The target is the protein-export chaperone SecB from Eubacteriales: MRITTNYESPLVLKNIMITDGIFKRTEDSLENVELRVNVAHNIEQLSEVEYKITLELSVADPEGKLSVFVKGMAVFETEQENKMLIERNTIAIMFPYFRSYVSTLTTQPGMTPIVLPAMNIVAMLAQKNE

The starting binder is a nanobody, numbered sequentially along its chain: QVQLQESGGGLVQAGGSLRLSCAAAGRTSNILMMGWFRQAPGKEREFVGTMFLGGDSTYYADSVKGRFIISRDNAKNTVYLQMNSLKPEDTAVYYCAAEDPYDPNRDVFNYWGQGTQVTVSS

Modelled complex:
């Protein structure tokens, strides 16, 4: 299947995949459970114009009643070397795929599916630098 | 493949303070959170507090909020529980626990220490 558009981007997503999806819960009620979201990433430059981004997403409550962990990667291509473009944009492009997978993992009997809210990716990336 | 070791327990008078330590060793790079649980004689193990290691945010049971503080030392892979204004009701064995999502154990907290006794006398 091929999709084309008149609105080309200077960033090309060449490949994206989820490599790990882990769901664990206790038999306890999940009513009123407070979930915390954590995101970590890594950027590896494969060539002048190719970049591999690894993303890890964790959704868990402090009491250990529910834990969802998702890991995946994407390869992006630029027109020329541009680390800034990669650093600023790739996580935001990848995040909806991870949000969708979390919803899929949690769509099951005995719980309300988790739909992650829109998140401030710029703020999350700024925390990484400390 | 993760080993947890608690220390710092002991006997203290009501109103006093103790600081517990939990040292993590082994393959610790995948640990997402570390927490404290306690078990008094004849009771079920209960949640005390947890720290999420990604941002050091903490969360506590209502019974200890404002009195107990979790902190950590990244250089030593050690998490602490500072217990202030201790009450006789806090008497229990305190356990450190950790979550590694890759461990095949079905439990969310899949690594546990041996426990350290805290006794609060009136």
């Amino acid at each position: 299947m091929r999709i084309t558009t008149n609105y080309e981007s200077p960033l090309v997503l060449k490949n994206i995949m989820i490599t790990d999806g882990i769901f664990k819960r206790t038999e306890d009620s999940l009513e009123n459970v407070e979930l915390r979201v954590n995101v970590a990433h890594n950027i590896e430059q494969l060539s002048e114009v190719e970049y591999k981004i690894t993303l890890e997403l964790s959704v868990a409550d402090p009491e250990g009643k529910l834990s969802v962990f998702v890991k995946g990667m994407a390869v992006f291509e630029t027109e020329q070397e541009n680390k800034m473009l990669i650093e600023r944009n790739t996580i935001a492009i990848m995040f909806p795929y991870f949000r969708s997978y979390v919803s899929t993992l949690t769509t099951q009997p005995g719980m309300t599916p988790i739909v992650l809210p829109a998140m401030n990716i710029v703020a999350m990336l700024a925390q990484k630098n400390e | 493949q993760v080993q947890l070791q608690e220390s710092g327990g002991g006997l203290v008078q009501a109103g006093g303070s103790l600081r517990l330590s939990c040292a993590a060793a082994g393959r610790t790079s995948n640990i997402l959170m570390m927490g404290w649980f306690r078990q008094a004689p004849g009771k079920e193990r209960e949640f005390v507090g947890t720290m999420f290691l990604g941002g050091d945010s903490t969360y506590y049971a209502d019974s200890v909020k404002g009195r107990f503080i979790i902190s950590r030392d990244n250089a030593k892979n050690t998490v602490y529980l500072q217990m202030n204004s201790l009450k006789p009701e806090d008497t229990a064995v305190y356990y450190c626990a950790a979550e590694d999502p890759y461990d095949p154990n079905r439990d969310v907290f899949n690594y546990w220490g041996q426990g350290t006794q805290v006794t609060v006398s009136s």

Every structure and every change in binding here is a computed prediction, unconfirmed by measurement.

## Step 1: M33R

Against the starting design, M33R likely wins on binding. Met33, in CDR1, only grazes the target's Ala60, Asp61 and Gly64. Arginine hydrogen-bonds to the backbone of Asp61 and Pro62, so a long hydrogen-bond donor seems to suit this spot. The binder's Ser57 also gains bonds to the target's Asn38 and Lys128, though its Thr50 loses one to Pro62. We keep Arg33.

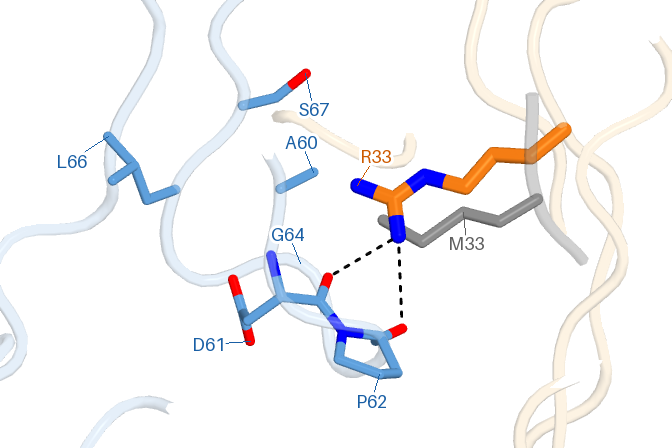
M33R near the target's Asp61 and Pro62, with the old side chain gray, the new one orange and target residues blue. Only one of the repeated predictions is pictured each time, with dashes for its possible hydrogen bonds; some don't hold up in repeat predictions, and the text doesn't count them.

## Step 2: L32Y

With L32Y, predicted binding suffers. Next door in CDR1, Leu32 rests against the target's Ser58 and Phe69. Tyrosine keeps both and reaches Glu56, but the binder's Ser57 and Thr58 lose hydrogen bonds to the target's Lys128 and Asn129. Perhaps the bulkier ring shifts the binder. Leucine stays.

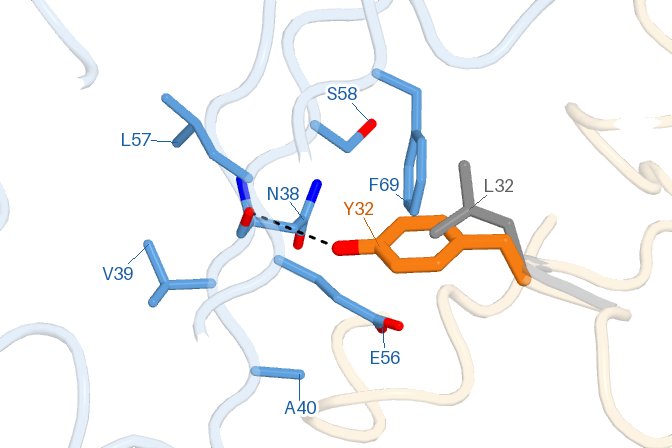
L32Y beside the target's Glu56, Ser58 and Phe69.

## Step 3: G55A

Carrying G55A, the binder forms a modelled interaction that about matches that of the best design so far. Gly55, in CDR2, brushes the target's Lys128, and alanine adds only faint contact with Val39 and Gln127. The methyl group seems merely tolerated, and we leave it out.

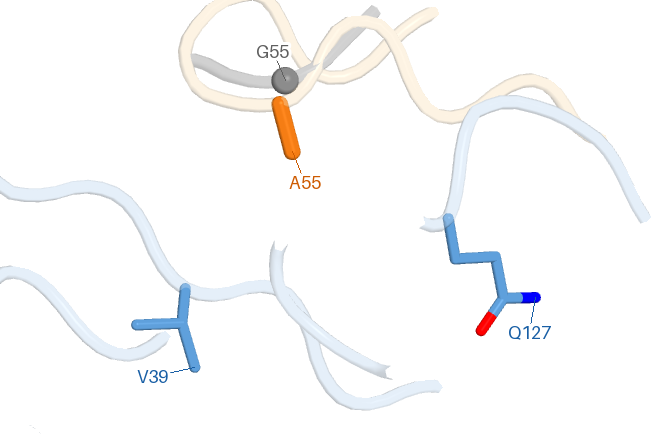
G55A near the target's Val39 and Gln127.

## Step 4: D103S

The thing to know about D103S is that it leaves the predicted binding essentially alone. This CDR3 residue bonds to the target's Lys24 through its own backbone, which serine does as well as aspartate. Some CDR2 bonds to the target's Lys128 and Asn129 disappear without evident cost. Asp103 remains for now.

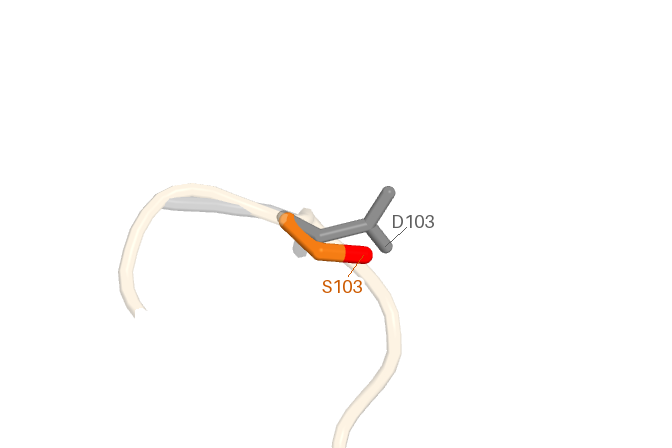
D103S, with no target residue close enough to be drawn.

## Step 5: G54Q+D56G+P101R+F109R

If we make G54Q+D56G+P101R+F109R, binding is likely to be far poorer. The variant cannot be placed reliably, so we know only the old contacts. In CDR2, Gly54 and Asp56 hardly engage the target. In CDR3, Pro101 lies against the target's Phe69, and Phe109 against Glu63 and Gly64. Trading those rings for flexible, charged arginines may be the trouble, but we cannot apportion blame. We discard the set.

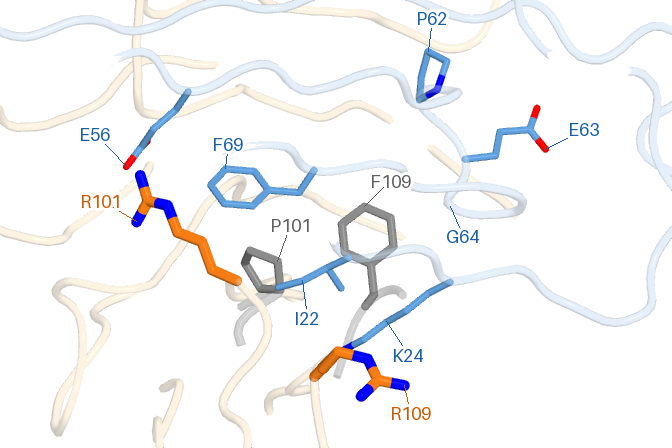
P101R and F109R, laid onto the earlier design's pose, near the target's Glu63, Gly64 and Phe69.

## Step 6: Y59W

Next is Y59W, whose computed binding is on par with the best design so far. Tyr59, in CDR2, touches the target's Arg36, Asn38, Pro62 and Glu130, and hydrogen-bonds to Asn38. Tryptophan loses that bond but spreads over Glu34, Leu35, Arg36, Asp61 and Pro62. Its broader surface may compensate. We stay with tyrosine.

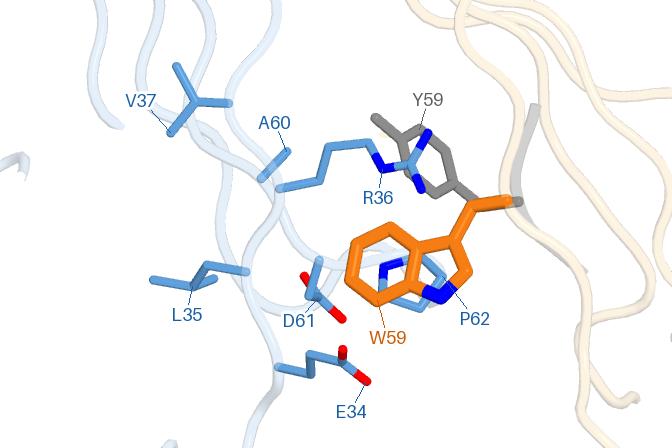
Y59W among the target's Glu34, Leu35, Arg36, Asp61 and Pro62.

## Step 7: F52Y

Against the best design so far, F52Y likely ties. Either ring at this CDR2 position leans on the target's Asn38, and the added hydroxyl finds no partner. A few hydrogen bonds elsewhere drop out with no clear effect. Phe52 stays.

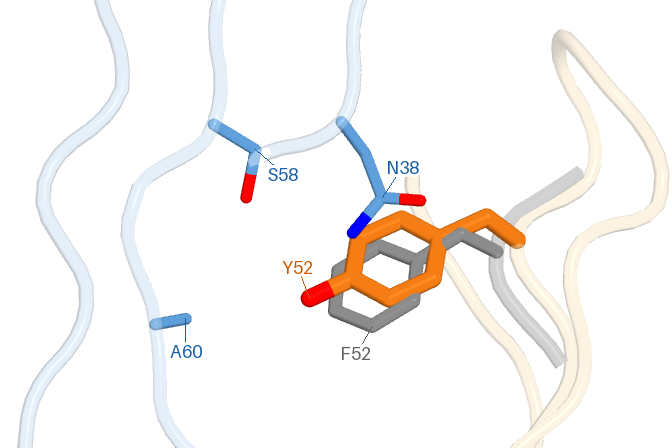
F52Y beside the target's Asn38, Ser58 and Ala60.

## Step 8: G54R+G55A+S57N+D103S

With G54R+G55A+S57N+D103S, predicted binding improves. Where Gly54 only skimmed the target's Ala40, arginine lies against it and forms a salt bridge with Glu56. Asn57 keeps serine's hydrogen bond to the target's Asn38 but gives up those to Lys128. Ala55 remains peripheral, and Ser103 retains the backbone bond to the target's Lys24.

G55A and D103S each changed little alone, so the new charge pair is a plausible explanation, although nothing separates G54R from S57N. All four substitutions go forward.

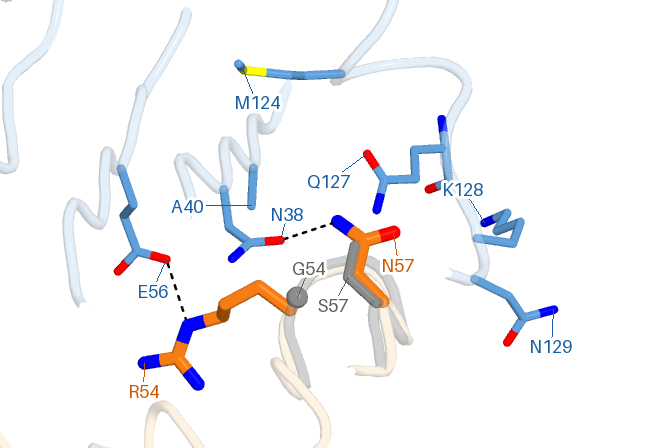
S57N and G54R near the target's Asn38, Ala40, Glu56 and Lys128.

## Step 9: N110W

Carrying N110W, the binder is expected to hold the target more weakly than the best design so far. Asn110, in CDR3, scarcely reaches the target's Lys24. Tryptophan contacts Gly64 instead, while the binder's Val108 loses Lys24 and its Phe52 loses the target's Val39. The large ring may unsettle better contacts than it makes, so we keep asparagine.

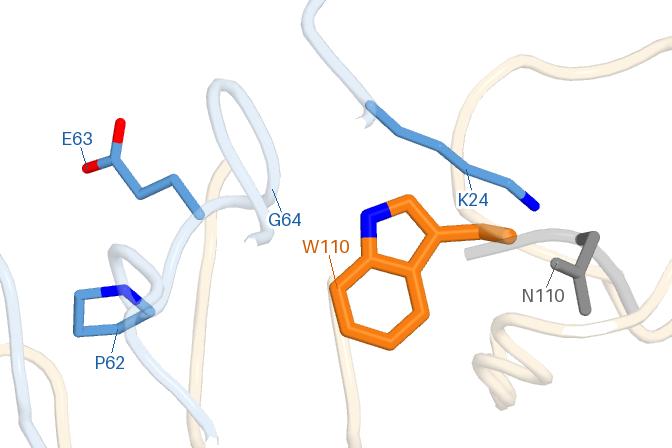
N110W near the target's Lys24 and Gly64.

## Step 10: R33G+F52V+Y59W+P101Y

R33G+F52V+Y59W+P101Y greatly weakens the predicted interaction. No trustworthy pose emerges, but we can see what is removed. Glycine cannot make Arg33's side-chain bond to the target's Asp61, and valine is much smaller than the Phe52 ring that covered Asn38, Val39, Ala40 and Ser58. Tyr59's bond to the target's Asn38 and Pro101's fit against Phe69 are also at stake. The losses may compound, and none of these substitutions is kept.

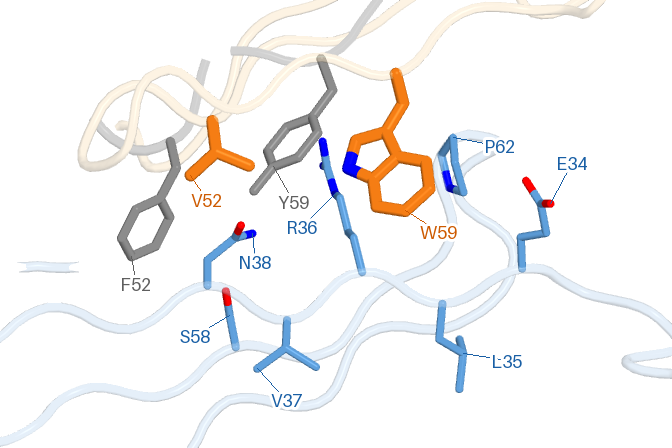
Y59W and F52V near the target's Arg36, Asn38, Ser58 and Pro62.

## Step 11: R33K+T58D+Y102F+F109L

If we make R33K+T58D+Y102F+F109L, binding is likely to be poorer. Lys33 still bonds to the backbone of the target's Asp61. However, Asp58 loses threonine's bonds to the target's Lys128, Asn129 and Glu130. In CDR3, Phe102 keeps tyrosine's contacts with the target's Asp20, Ile22 and Phe69 but cannot hydrogen-bond to Asp20, and Leu109 holds Gly64 but not Glu63. Any of these losses could matter, and we drop the set.

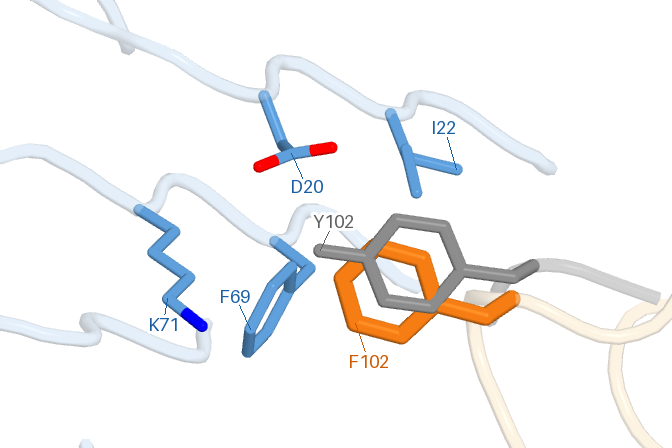
Y102F beside the target's Asp20, Ile22 and Phe69.

## Step 12: D56G

Now consider D56G alone, whose computed binding is stronger than that of the best design so far. Asp56 only brushes the target's Lys128, and glycine makes no lasting contact, so local contacts don't explain the gain. A more flexible CDR2 may let the binder settle differently. Its Arg33 and Thr50 regain contact with the target's Pro62, and its Leu32 with Ser58, although Asn57 loses its bond to the target's Asn38. We keep Gly56, even though it belonged to the rejected set in step 5.

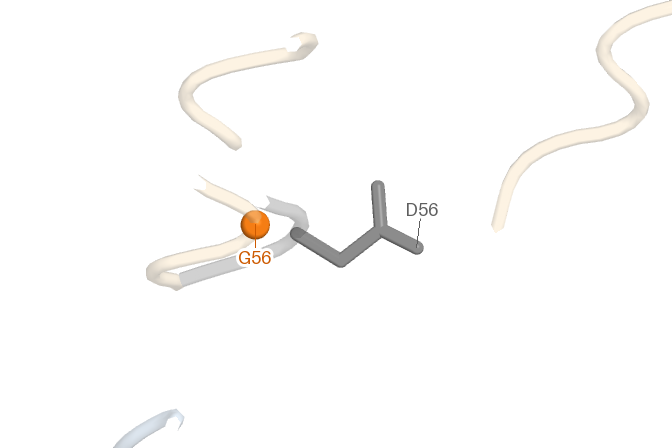
D56G, with no target residue close enough to be drawn.

## Step 13: Y59F

Against the best design so far, Y59F likely loses. Phenylalanine still covers the target's Arg36, Asn38 and Pro62, and even touches Glu130, but it lacks the hydroxyl, and the hydrogen bond to Asn38 goes. That bond appears to matter when there is no larger ring, like tryptophan's, to make up for it. Tyr59 stays.

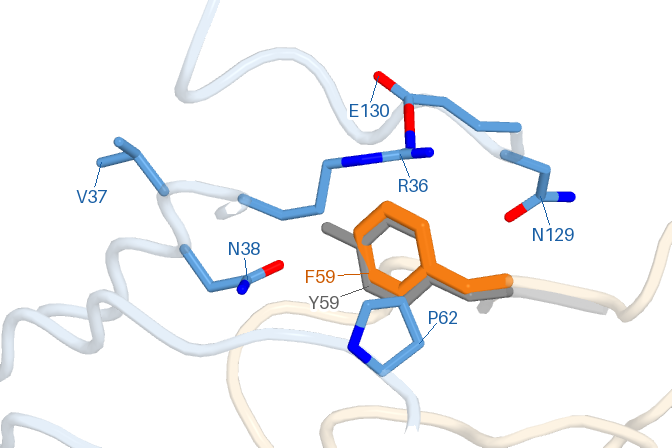
Y59F beside the target's Arg36, Asn38, Pro62 and Glu130.

## Step 14: F52I+A55S+N105G+V108H

With F52I+A55S+N105G+V108H, predicted binding suffers badly. In CDR2, Ile52 loses the ring's contact with the target's Ser58. Ala55 has by now settled against the target's Asn38 and Val39, with a backbone bond to Lys128, whereas serine only grazes Asn38. In CDR3, Gly105 loses asparagine's backbone bond to the target's Lys24. His108 touches more than valine did and bonds to the backbone of the target's Lys24 and Gly64, yet the set as a whole is rejected.

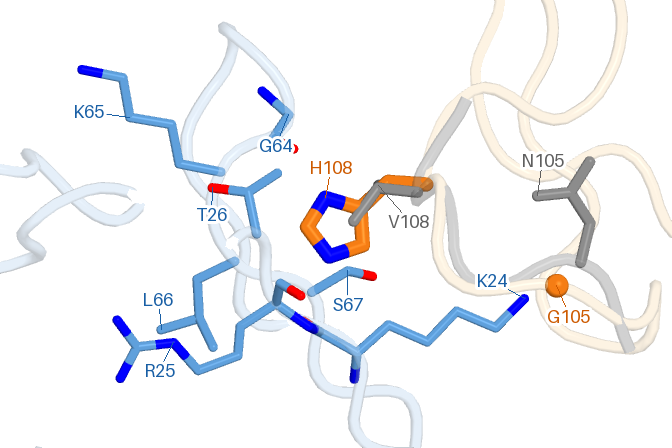
V108H and N105G near the target's Lys24, Gly64 and Ser67.

## Step 15: T50Y+T58Q+Y102W+S103M

Carrying T50Y+T58Q+Y102W+S103M, the binder forms a weaker modelled interaction than the best design so far. Locally, things look fine. Tyr50 adds bonds to the backbone of the target's Asp61 and Pro62, and Gln58 moves closer to its Asn129. Trp102 keeps the bond to the target's Asp20 and reaches Lys71, while Met103 keeps the backbone bond to Lys24. But the binder's Arg33 loses its bond to Pro62, and its Phe47 and Phe52 lose the target's Glu63 and Ser58, respectively. The added bulk may displace established contacts, and we keep none of it.

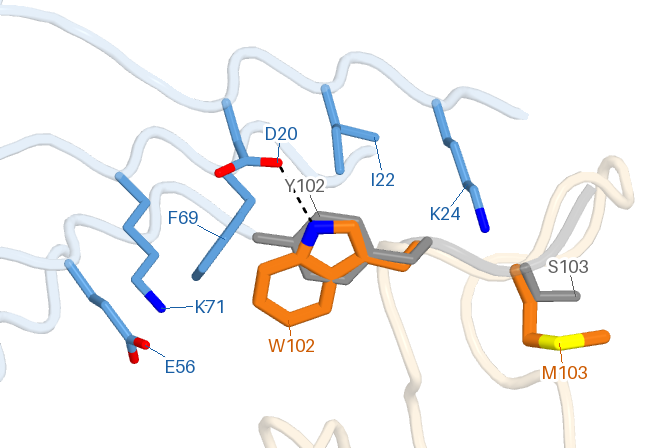
Y102W and S103M near the target's Asp20, Lys24, Phe69 and Lys71.

## Step 16: Y59V

Y59V weakens the predicted interaction. Valine reaches only the target's Pro62, giving up tyrosine's contact with Arg36 and its bond to Asn38. The binder's Arg33 and Thr50 also lose contacts with Pro62. With neither a hydroxyl nor a broad ring, valine seems to offer too little, and tyrosine remains.

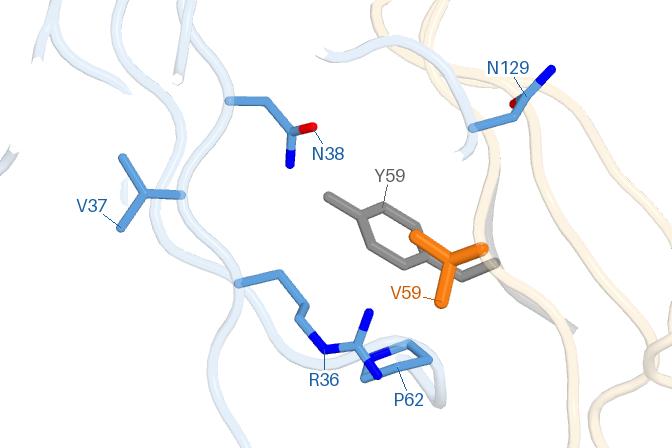
Y59V near the target's Arg36, Asn38 and Pro62.

## What this target wants

The best design overall comes from step 12 and carries M33R+G54R+G55A+D56G+S57N+D103S. It is predicted to bind far better than the start, with a confidently modelled interface.

Its sequence is: QVQLQESGGGLVQAGGSLRLSCAAAGRTSNILRMGWFRQAPGKEREFVGTMFLRAGNTYYADSVKGRFIISRDNAKNTVYLQMNSLKPEDTAVYYCAAEDPYSPNRDVFNYWGQGTQVTVSS

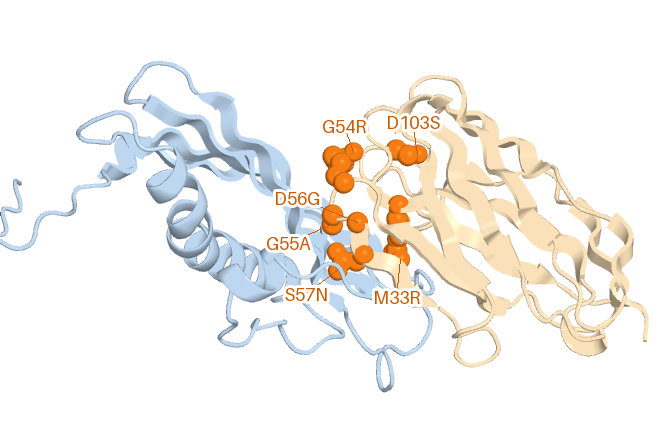
The whole final complex, with the target pale blue, the binder pale orange and side chains that differ from the start as orange spheres.

The predictions favor a binder that grips the target's Asp61–Gly64 stretch, with arginine at 33 donating hydrogen bonds to the backbone, and Phe47, Thr50 and Phe109 lying alongside. In CDR2 they favor an aromatic ring at 52, glycine at 56, and tyrosine at 59 for its bond to the target's Asn38, with tryptophan comparable on an earlier design. Arg54 pairs with the target's Glu56, though its benefit is seen only in combination.

The binder's Leu32, Pro101 and Tyr102 cover the target's Phe69, with Tyr102 also bonding to Asp20. Binder Glu99 bonds to the target's Ser67, and positions 103 and 105 hold its Lys24 through their backbones, with aspartate or serine serving at 103.

The predictions argue against large aromatics at 32 and 110, against phenylalanine or valine at 59, and against replacing several interface residues at once. Above all, they favor new contacts that leave the existing ones largely in place.